# Reshaping an antibody against a putative pterin-4-alpha-carbinolamine dehydratase

The antibody covered a mixed surface on its target, a putative pterin-4-alpha-carbinolamine dehydratase from Actinomycetota. The site took in the N-terminal segment, an exposed strand edge with its adjoining loop, and the helix leading to the C-terminus. Acidic side chains and accessible backbone groups lay among aromatic and small nonpolar residues.

Target sequence: MAWHEEGSALVQDYEFGDFAGAIRFVNEVARLAEAKGHHPDILIHGWNKVRLTLSTHTSGTVTDLDRGLAADIDDL

Starting antibody Fv: VH: EVQLQQPGPVLVKPGASVRMSCKASGYSILSHDMNWVKQSHGKSLEWIGIINPKIGAIKYNQKFKGKATLTVDTSSSTAYMELNSLTSEDSAVYYCTRLFTRYGGTSGMDYWGQGTSVTVSS VL: DVVLTQTPLSLPVNIGDQASISCKSTKSVVFNKGINLLDWYLQKPGQSPQLLIYLASNRYSGVPDRFSGSGSGTDFTLKISRVEAEDLGVYYCFQRYYTPTFGSGTKLEIK

Predicted starting complex, target first:
Amino acid sequence: MAWHEEGSALVQDYEFGDFAGAIRFVNEVARLAEAKGHHPDILIHGWNKVRLTLSTHTSGTVTDLDRGLAADIDDL
Amino acid sequence: EVQLQQPGPVLVKPGASVRMSCKASGYSILSHDMNWVKQSHGKSLEWIGIINPKIGAIKYNQKFKGKATLTVDTSSSTAYMELNSLTSEDSAVYYCTRLFTRYGGTSGMDYWGQGTSVTVSS
Amino acid sequence: DVVLTQTPLSLPVNIGDQASISCKSTKSVVFNKGINLLDWYLQKPGQSPQLLIYLASNRYSGVPDRFSGSGSGTDFTLKISRVEAEDLGVYYCFQRYYTPTFGSGTKLEIK
Repeated sequence: MAWHEEGSALVQDYEFGDFAGAIRFVNEVARLAEAKGHHPDILIHGWNKVRLTLSTHTSGTVTDLDRGLAADIDDL
Repeated sequence: EVQLQQPGPVLVKPGASVRMSCKASGYSILSHDMNWVKQSHGKSLEWIGIINPKIGAIKYNQKFKGKATLTVDTSSSTAYMELNSLTSEDSAVYYCTRLFTRYGGTSGMDYWGQGTSVTVSS
Repeated sequence: DVVLTQTPLSLPVNIGDQASISCKSTKSVVFNKGINLLDWYLQKPGQSPQLLIYLASNRYSGVPDRFSGSGSGTDFTLKISRVEAEDLGVYYCFQRYYTPTFGSGTKLEIK
């Protein structure tokens, strides 16, 4: 499934076999975000689900930084 | 050569569960996401869900949440799907199929198993 | 939520005819301002589906050049320039921008 726009953000939802899997994924996303200098909102919920929200806070829109981070995350 | 091997037909009773396998060969199962697809007799195809075997991420079609469970055993190069609480509406052919590349979510499903026919009868 | 409507549902042809199959989506399936997340599959009688076209217009490896895909947004077309016996079966469009869904199918069959 592709990332979808909700307002001025790209959003993606994930599910894992357990909480530990969700945490491992979040740590991988954090590593990519730190390397790119661009950080998503990360929500772990329902013990095994993750929602990522990418937006460029300073512009209030989806930018190439958001799309670049989304592409890096899709390569995981 | 890439192959996805699925078991032959199974006959199961209503209320039971079934777990079917999809054994990958000819490539590393870690390098491609695995989809599952239902084909009811005389009906179109339905996408059930996808699992990324490397990171364990799963996405389900909402219609199949609670019905289907996707797992992978990377040491045996085998993906699994379990269907629970079977009814006659679950009688179908179930395919496993892989995505051929992953760049920005742009890949298609290039290799398909031959399908496992599940028949639920009283 | 997304429905893919294929027309026609049945397409009787003679060998050597041109064939054209329409797939219409209730919502745009364009990602990133130009990437159409729509694929085409063929299921020959008694076989598993096989990938023909991905991203609306790209032929998968080994697919004959008589197959071509076109369209964008909500309207997509698969064309076969000269139908051969091996092309007979059911054609499905498939979108993966939203929760992935298959079209209703178009059966290509001999008149």

Every structure described here, and every gain, loss or tie in binding, was computed rather than measured. Antibody residues carry HC or LC for the heavy or light chain, and residues without a prefix belong to the target. Numbering is sequential along each chain and follows no antibody scheme.

In the starting model, CDR-H2 lay against the strand at Glu15 and reached across to Leu76, CDR-H3 met the C-terminus, and the light chain covered Met1 and Ala2 and reached Arg67. Each trial was built on, and compared with, the best design so far, called the reference.

## 1. HC Tyr103Ile and LC Phe31Leu

The variant carrying HC Tyr103Ile and LC Phe31Leu was predicted to bind better than the starting design. In CDR-H3, HC Ile103 only grazed Asp75, as the tyrosine had. In CDR-L1, LC Phe31 had rested against Ala2, which the leucine hardly reached. Two aromatic rings had given way to smaller aliphatic groups, but the contacts did not explain the gain, and neither replacement could be credited alone. The pair became the reference.

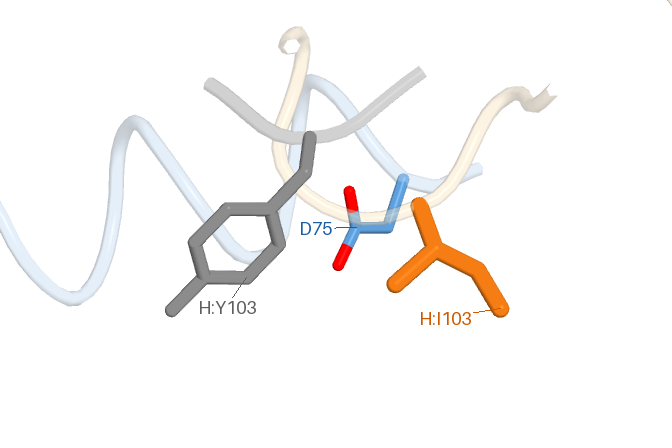
HC Tyr103Ile beside Asp75, with the old side chain in gray, the new one in orange and the target in blue. Each close-up shows one of several predicted models, with close polar atoms joined by dashes; the discussion ignores those that don't recur across predictions.

## 2. HC Ile103Lys

HC Ile103Lys came out as affinity-reducing in the prediction. A lysine near Asp75 might have formed a salt bridge, but this one merely brushed the aspartate. Elsewhere HC Lys54 settled against Leu76, while HC Asn52 lost its hydrogen bond to that residue, HC Lys59 lost its packing on Gln12, and LC Tyr97 lost its backbone bond with Ala2. The cost may have come from these wider shifts, with no charge pair to offset them. HC Ile103 stayed.

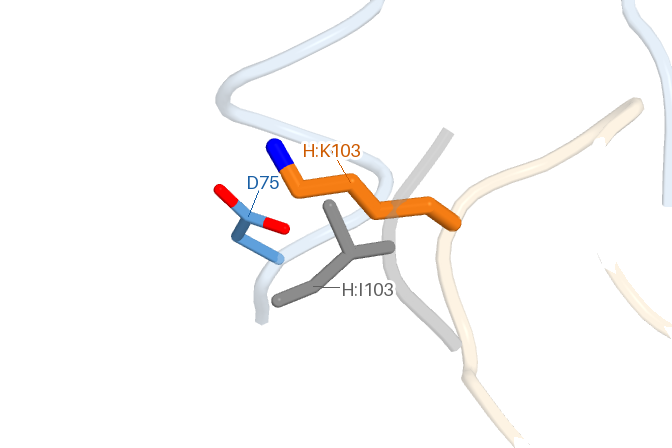
HC Ile103Lys near Asp75, with the old binder laid onto the new pose.

## 3. HC Asn52Trp and HC Ile55Leu

Next came HC Asn52Trp with HC Ile55Leu, which greatly worsened modelled binding. In the reference, these CDR-H2 residues had shared the target's C-terminus: the asparagine hydrogen-bonded to the Leu76 backbone, and the isoleucine lay against Phe25 and Leu76. The variant could not be placed reliably, so its contacts were unknown. A bulky indole may have crowded this corner, although the altered branching at HC position 55 could also have mattered. Both were dropped.

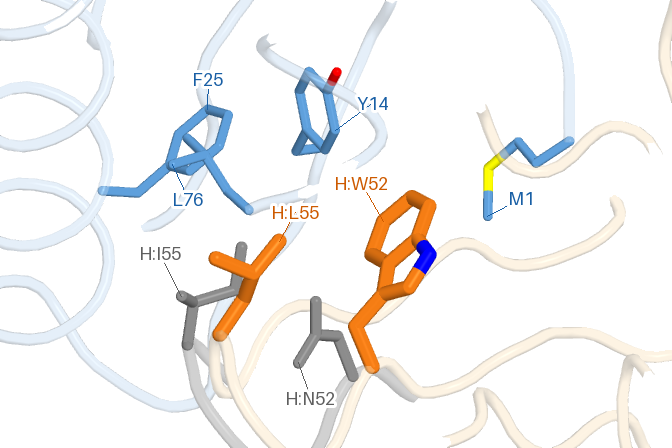
HC Asn52Trp and HC Ile55Leu with Met1, Tyr14, Phe25 and Leu76.

## 4. HC Ile103Leu

HC Ile103Leu amounted to no real change from the reference in predicted binding. The isoleucine had skimmed Asp75, and the leucine found no lasting partner, while LC Pro100 gained contact with Met1. Exchanging one aliphatic isomer for another apparently mattered little at so loosely engaged a position. The reference kept its isoleucine.

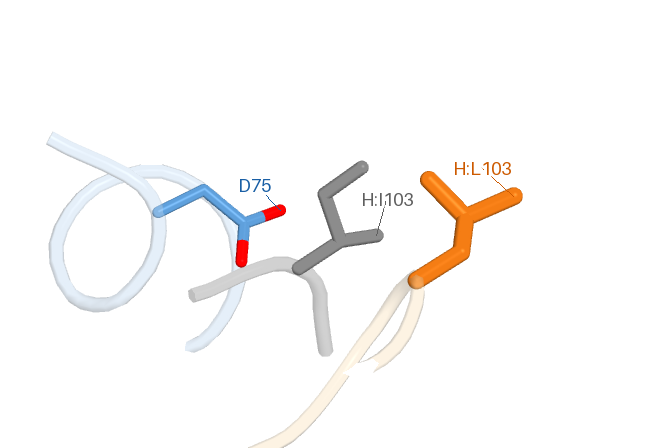
HC Ile103Leu beside Asp75.

## 5. HC Ile58Phe

With HC Ile58Phe, the antibody was computed to bind more strongly than the reference. This CDR-H2 position kept its backbone hydrogen bond with Glu15. The isoleucine had packed against Glu15 alone, whereas the ring extended over Phe16 and Gly17 as well. Glycine leaves the main chain exposed, which plausibly suited a broad, flat side chain.

Nearby, HC Ile55 gained Tyr14 and Phe16, and HC Lys54 reached Leu76. The HC Asn52 bond to Leu76 was lost, as was the packing of HC Lys59 on Gln12 and HC Tyr60 on Glu15. HC Phe58 was carried forward.

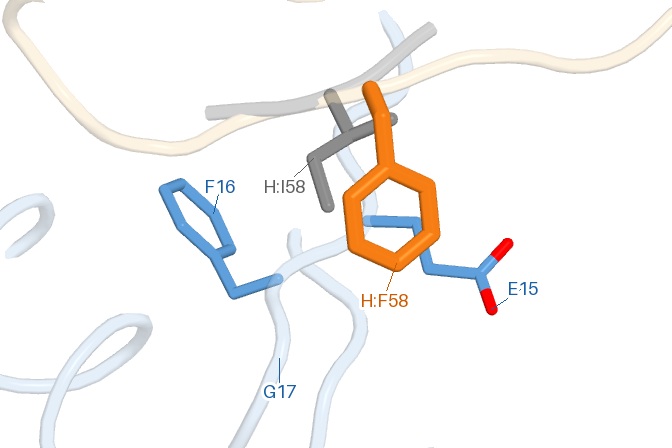
HC Ile58Phe with Glu15, Phe16 and Gly17.

## 6. LC Asn32Ser

The LC Asn32Ser variant was expected to bind about as well as the reference. The CDR-L1 asparagine had leaned on Glu5, and the serine hydrogen-bonded to both Glu5 and Arg67, while HC Ile55 lost contact with Phe16. Exposed hydrogen bonds often yield little because they replace bonds to water, which may account for the tie. The replacement was not adopted.

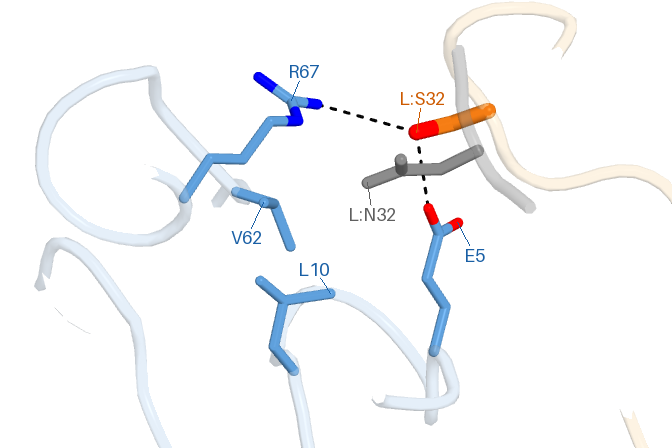
LC Asn32Ser with Glu5, Leu10, Val62 and Arg67.

## 7. HC Arg102Lys

HC Arg102Lys was sharply affinity-reducing in the model. The CDR-H3 arginine had lain against Asp74, but the lysine moved to Asp75, packing there and bonding to its backbone without forming a salt bridge. HC Ile103 lost Asp75, HC Ile55 traded Tyr14 for Leu76, and LC Tyr97 lost a hydrogen bond to His4. Keeping the positive charge was not enough in this setting, perhaps because the shorter side chain seated the loop differently. The reference stood.

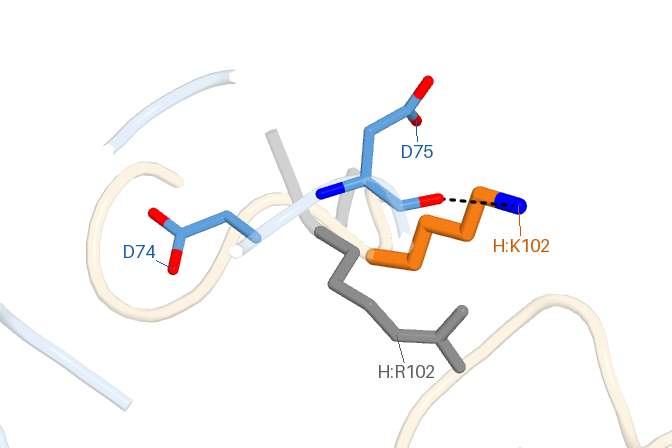
HC Arg102Lys beside Asp74 and Asp75.

## 8. HC Phe58Ile, LC Leu31Phe and LC Asn32Thr

This trial combined two reversions, HC Phe58Ile and LC Leu31Phe, with LC Asn32Thr, and predicted binding fell steeply. LC Phe31 packed against Trp3, which the leucine had only grazed, and LC Thr32 engaged Arg67 in place of Glu5. HC Ile58 kept the Glu15 backbone bond but gave up Phe16 and Gly17, and its neighbours largely returned to their earlier contacts. Given trial 5, removing that ring probably contributed, though the light chain's share could not be separated. None was kept.

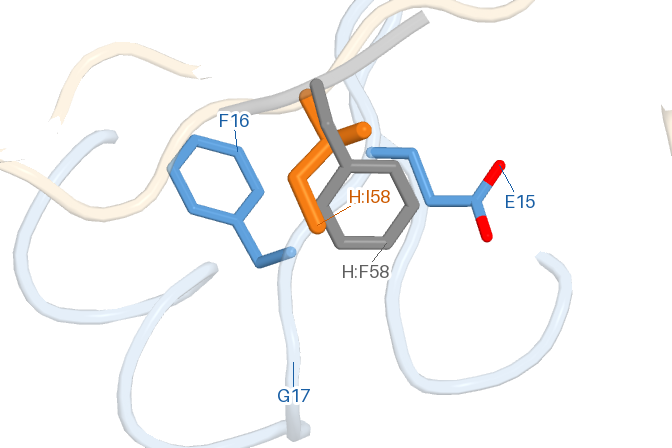
HC Phe58Ile with Glu15, Phe16 and Gly17.

## 9. HC Phe58Tyr, HC Ile103Val, LC Asn32Trp and LC Tyr97Lys

Together, HC Phe58Tyr, HC Ile103Val, LC Asn32Trp and LC Tyr97Lys were a computed regression from the reference. HC Tyr58 held Glu15 and Phe16 and added a bond to the Phe16 backbone, but no longer covered Gly17. HC Val103 touched Ala71 as well as Asp75, and LC Trp32 left Glu5 for Leu10 and Arg67.

In CDR-L3, LC Tyr97 had packed and hydrogen-bonded with His4, whereas the lysine made no stable contact. That loss was a plausible cause, but it was not isolated. The reference was unchanged.

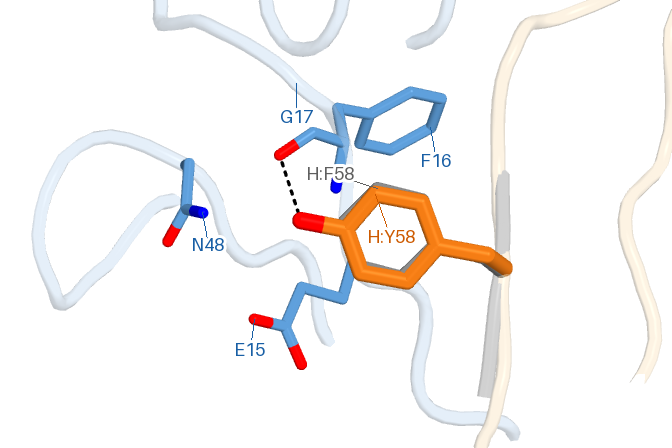
HC Phe58Tyr with Glu15, Phe16, Gly17 and Asn48.

## 10. HC Ile103Lys and HC Gly105Asn

With HC Ile103Lys and HC Gly105Asn, the antibody was predicted to bind about as strongly as the reference. Where the isoleucine had simply packed against Asp75, the lysine now formed a salt bridge and touched Ala71. HC Asn105 turned the glycine's glancing contacts into packing on Ala2 and Trp3, with a bond to the Trp3 backbone. The light chain gained contacts with Glu5 and lost a bond to His4. The cost of stripping water from the new polar groups may have cancelled their benefit, and neither was retained.

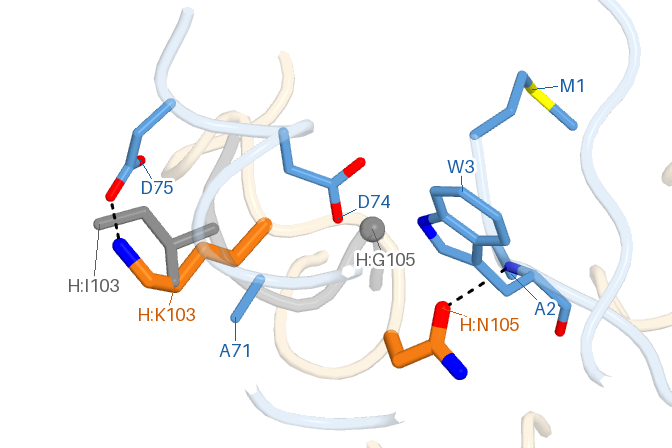
HC Ile103Lys and HC Gly105Asn with Met1, Ala2, Trp3, Ala71, Asp74 and Asp75.

## 11. HC Phe58Arg, HC Gly104Glu and HC Gly105Asn

The variant with HC Phe58Arg, HC Gly104Glu and HC Gly105Asn was modelled as binding far worse. HC Arg58 kept the backbone bond but formed no salt bridge with Glu15, and it left Phe16 and Gly17 uncovered. HC Glu104 bonded to the Met1 backbone, abandoning the glycine's bond to Asp74, and HC Asn105 found no steady partner. Lost aromatic packing and a new negative charge near Asp74 and Asp75 were both likely liabilities. All were discarded.

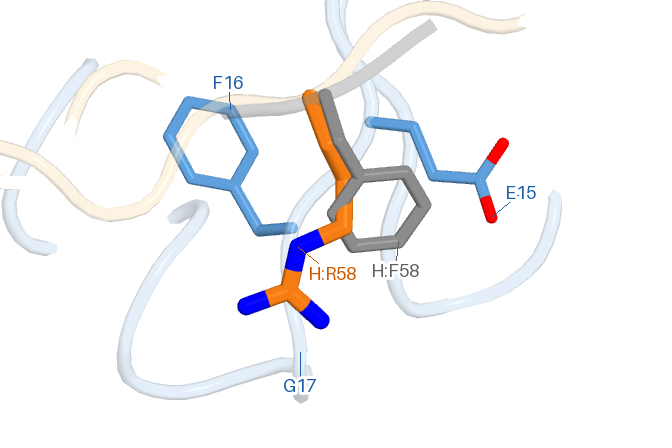
HC Phe58Arg with Glu15, Phe16 and Gly17.

## 12. HC Thr101Asn, HC Gly104Phe, LC Leu37Tyr and LC Thr99Leu

The set of HC Thr101Asn, HC Gly104Phe, LC Leu37Tyr and LC Thr99Leu was predicted to be affinity-enhancing. HC Phe104 preserved the glycine's backbone bond to Asp74 and laid its ring against Trp3, Leu10, Arg67 and Ala70, a largely nonpolar patch beside the helix. LC Tyr37 firmed up a marginal contact with Ala2, LC Leu99 just reached Met1, and HC position 101 stayed clear of the target. LC Leu31 and LC Tyr97 also picked up Glu5.

The new phenylalanine packing was the most conspicuous change, but the gain belonged to the whole set, which became the reference.

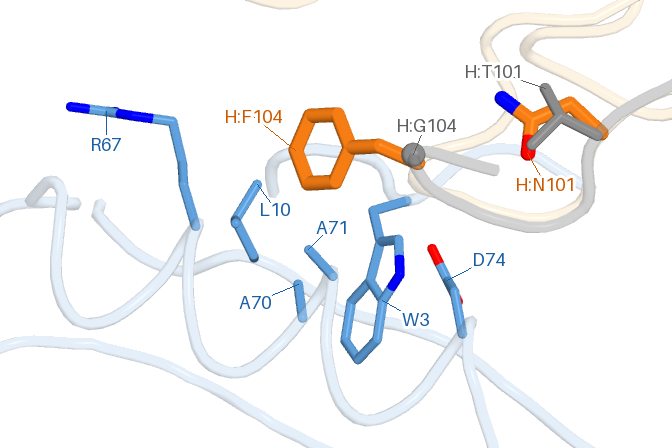
HC Gly104Phe and HC Thr101Asn with Trp3, Leu10, Arg67, Ala70, Ala71 and Asp74.

## 13. HC Phe100Asn, HC Arg102Lys and LC Pro100Ser

Then came HC Phe100Asn, HC Arg102Lys and LC Pro100Ser, which together improved computed binding. HC Arg102 had by now only skimmed Asp74, whereas the lysine packed against it and formed a salt bridge with Asp75. HC position 100 remained off the target, and LC position 100 still grazed Met1. HC Ile103 moved from Asp75 onto Trp3 and Ala70, HC Phe104 released Trp3 and Leu10, and HC Lys54 bonded to the Asp75 backbone.

The same lysine had fared badly in trial 7, so its value seemingly depended on the surrounding loop, unless its companions supplied the gain. All three were carried forward.

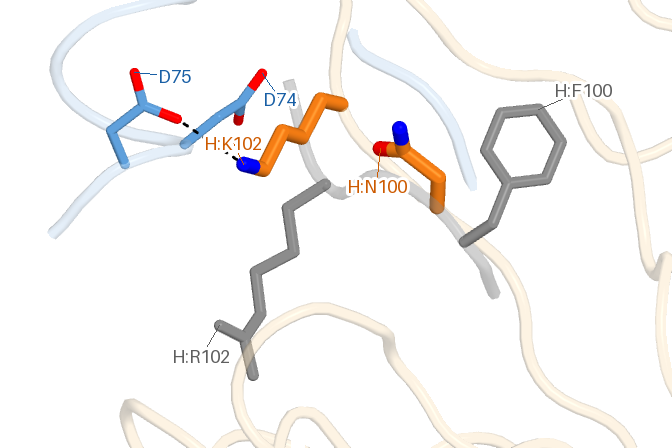
HC Arg102Lys and HC Phe100Asn with Asp74 and Asp75.

## 14. HC Gly56Ser, LC Tyr37Phe, LC Arg96Asn and LC Tyr97Val

HC Gly56Ser, LC Tyr37Phe, LC Arg96Asn and LC Tyr97Val made for a large predicted regression. HC Ser56, like the glycine, only brushed the region around Glu15. LC Phe37 lost Ala2, and both CDR-L3 positions lost their backbone bonds with it. LC Val97 also gave up the Glu5 bond and scarcely reached His4.

The heavy chain gained contacts, including a salt bridge from HC Lys65 to Glu15, but lost the one to Asp75 and the HC Ile103 packing on Trp3 and Ala70. A loosened hold on the N-terminal segment seemed the likeliest explanation, and the reference stood.

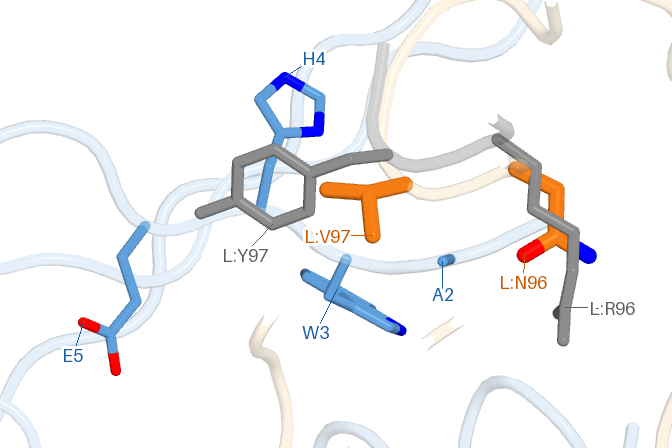
LC Tyr97Val and LC Arg96Asn with Ala2, Trp3, His4 and Glu5.

## 15. HC Lys54Tyr, HC Ala57His, LC Tyr37Met and LC Tyr97Val

With HC Lys54Tyr, HC Ala57His, LC Tyr37Met and LC Tyr97Val, the antibody was expected to bind much more weakly. In the reference, HC Lys54 had bonded to the backbone of Asp75 and Leu76, HC Ala57 had fitted against Tyr14 and Phe16, and the light-chain tyrosines had held the N-terminal segment. No trustworthy pose emerged for the variant, so crowding in CDR-H2 and lost light-chain packing remained conjectures. None was adopted.

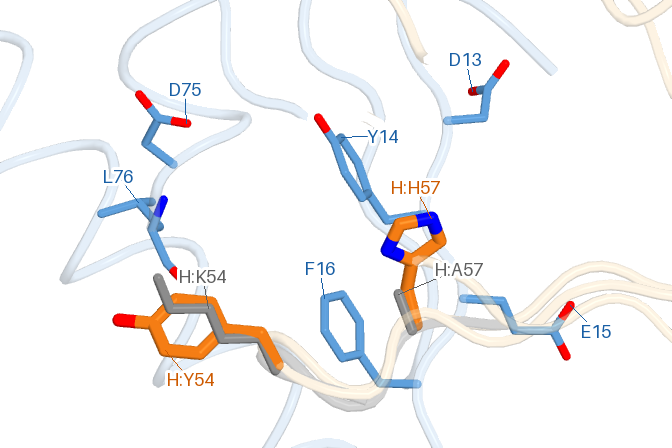
HC Lys54Tyr and HC Ala57His, laid onto the earlier design's pose, with Asp13, Tyr14, Glu15, Phe16, Asp75 and Leu76.

## 16. LC Tyr97His

The LC Tyr97His variant was predicted to bind worse. Histidine kept the backbone bond with Ala2 and the packing against His4, but lost the hydrogen bond to the Glu5 backbone. Its shorter side chain probably could not span the distance covered by the tyrosine and its hydroxyl. LC Tyr97 stayed.

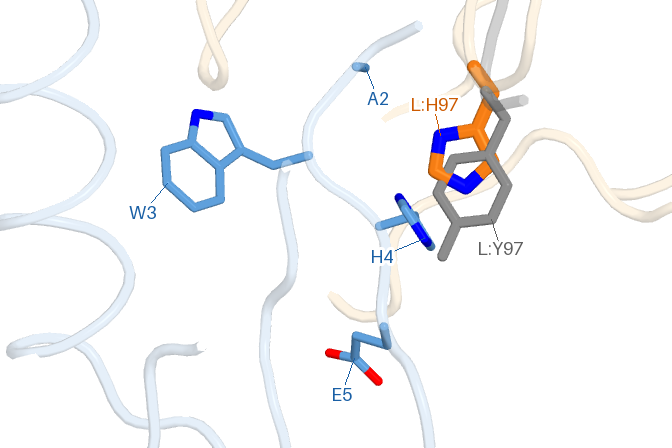
LC Tyr97His with Ala2, Trp3, His4 and Glu5.

## What the predictions favored

The best design was the one from trial 13, predicted to bind far better than the start and with a confidently modelled interface. It carried HC Ile58Phe, HC Phe100Asn, HC Thr101Asn, HC Arg102Lys, HC Tyr103Ile and HC Gly104Phe, along with LC Phe31Leu, LC Leu37Tyr, LC Thr99Leu and LC Pro100Ser.

Final sequence: VH: EVQLQQPGPVLVKPGASVRMSCKASGYSILSHDMNWVKQSHGKSLEWIGIINPKIGAFKYNQKFKGKATLTVDTSSSTAYMELNSLTSEDSAVYYCTRLNNKIFGTSGMDYWGQGTSVTVSS VL: DVVLTQTPLSLPVNIGDQASISCKSTKSVVLNKGINYLDWYLQKPGQSPQLLIYLASNRYSGVPDRFSGSGSGTDFTLKISRVEAEDLGVYYCFQRYYLSTFGSGTKLEIK

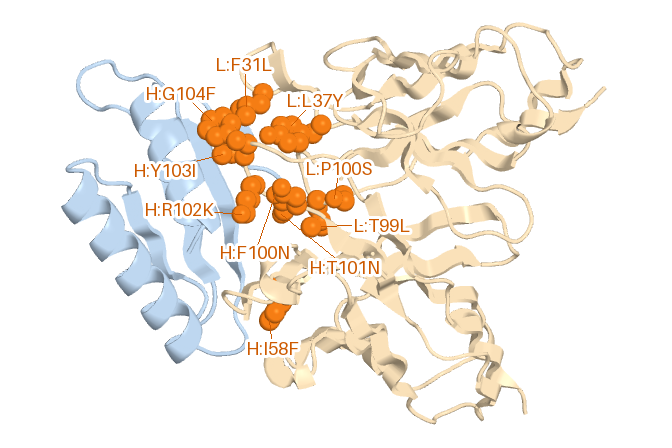
The final complex, with the target in pale blue, the antibody in pale orange and side chains that differ from the start as orange spheres.

Along the strand edge, the predictions favored phenylalanine at HC position 58, backbone-bonded to Glu15 and covering Phe16 and Gly17. This was the only gain traced to a single replacement. Beside it, nonpolar HC Ile55 and small HC Ala57 met the target's aromatic residues, while HC Lys54 held the C-terminal backbone.

On the helix, they favored hydrophobic HC Ile103 and HC Phe104 over Trp3, Arg67, Ala70 and Ala71, with HC Lys102 paired to Asp75. That support came from combined replacements, and the lysine was accepted only within the remodelled loop. At the N-terminal segment, they favored tyrosine at LC position 97, long enough to cover His4 and bond to Glu5, with LC Tyr37 and the LC Arg96 backbone holding Ala2.

The predictions argued against shortening LC Tyr97, and against combinations that removed the ring at HC position 58, added bulk at HC positions 52, 54 and 57, or put an acid at HC position 104. Extra polar contacts from LC Ser32 or HC Lys103 brought no predicted gain. Overall, the models preferred broader nonpolar packing built around intact backbone hydrogen bonds.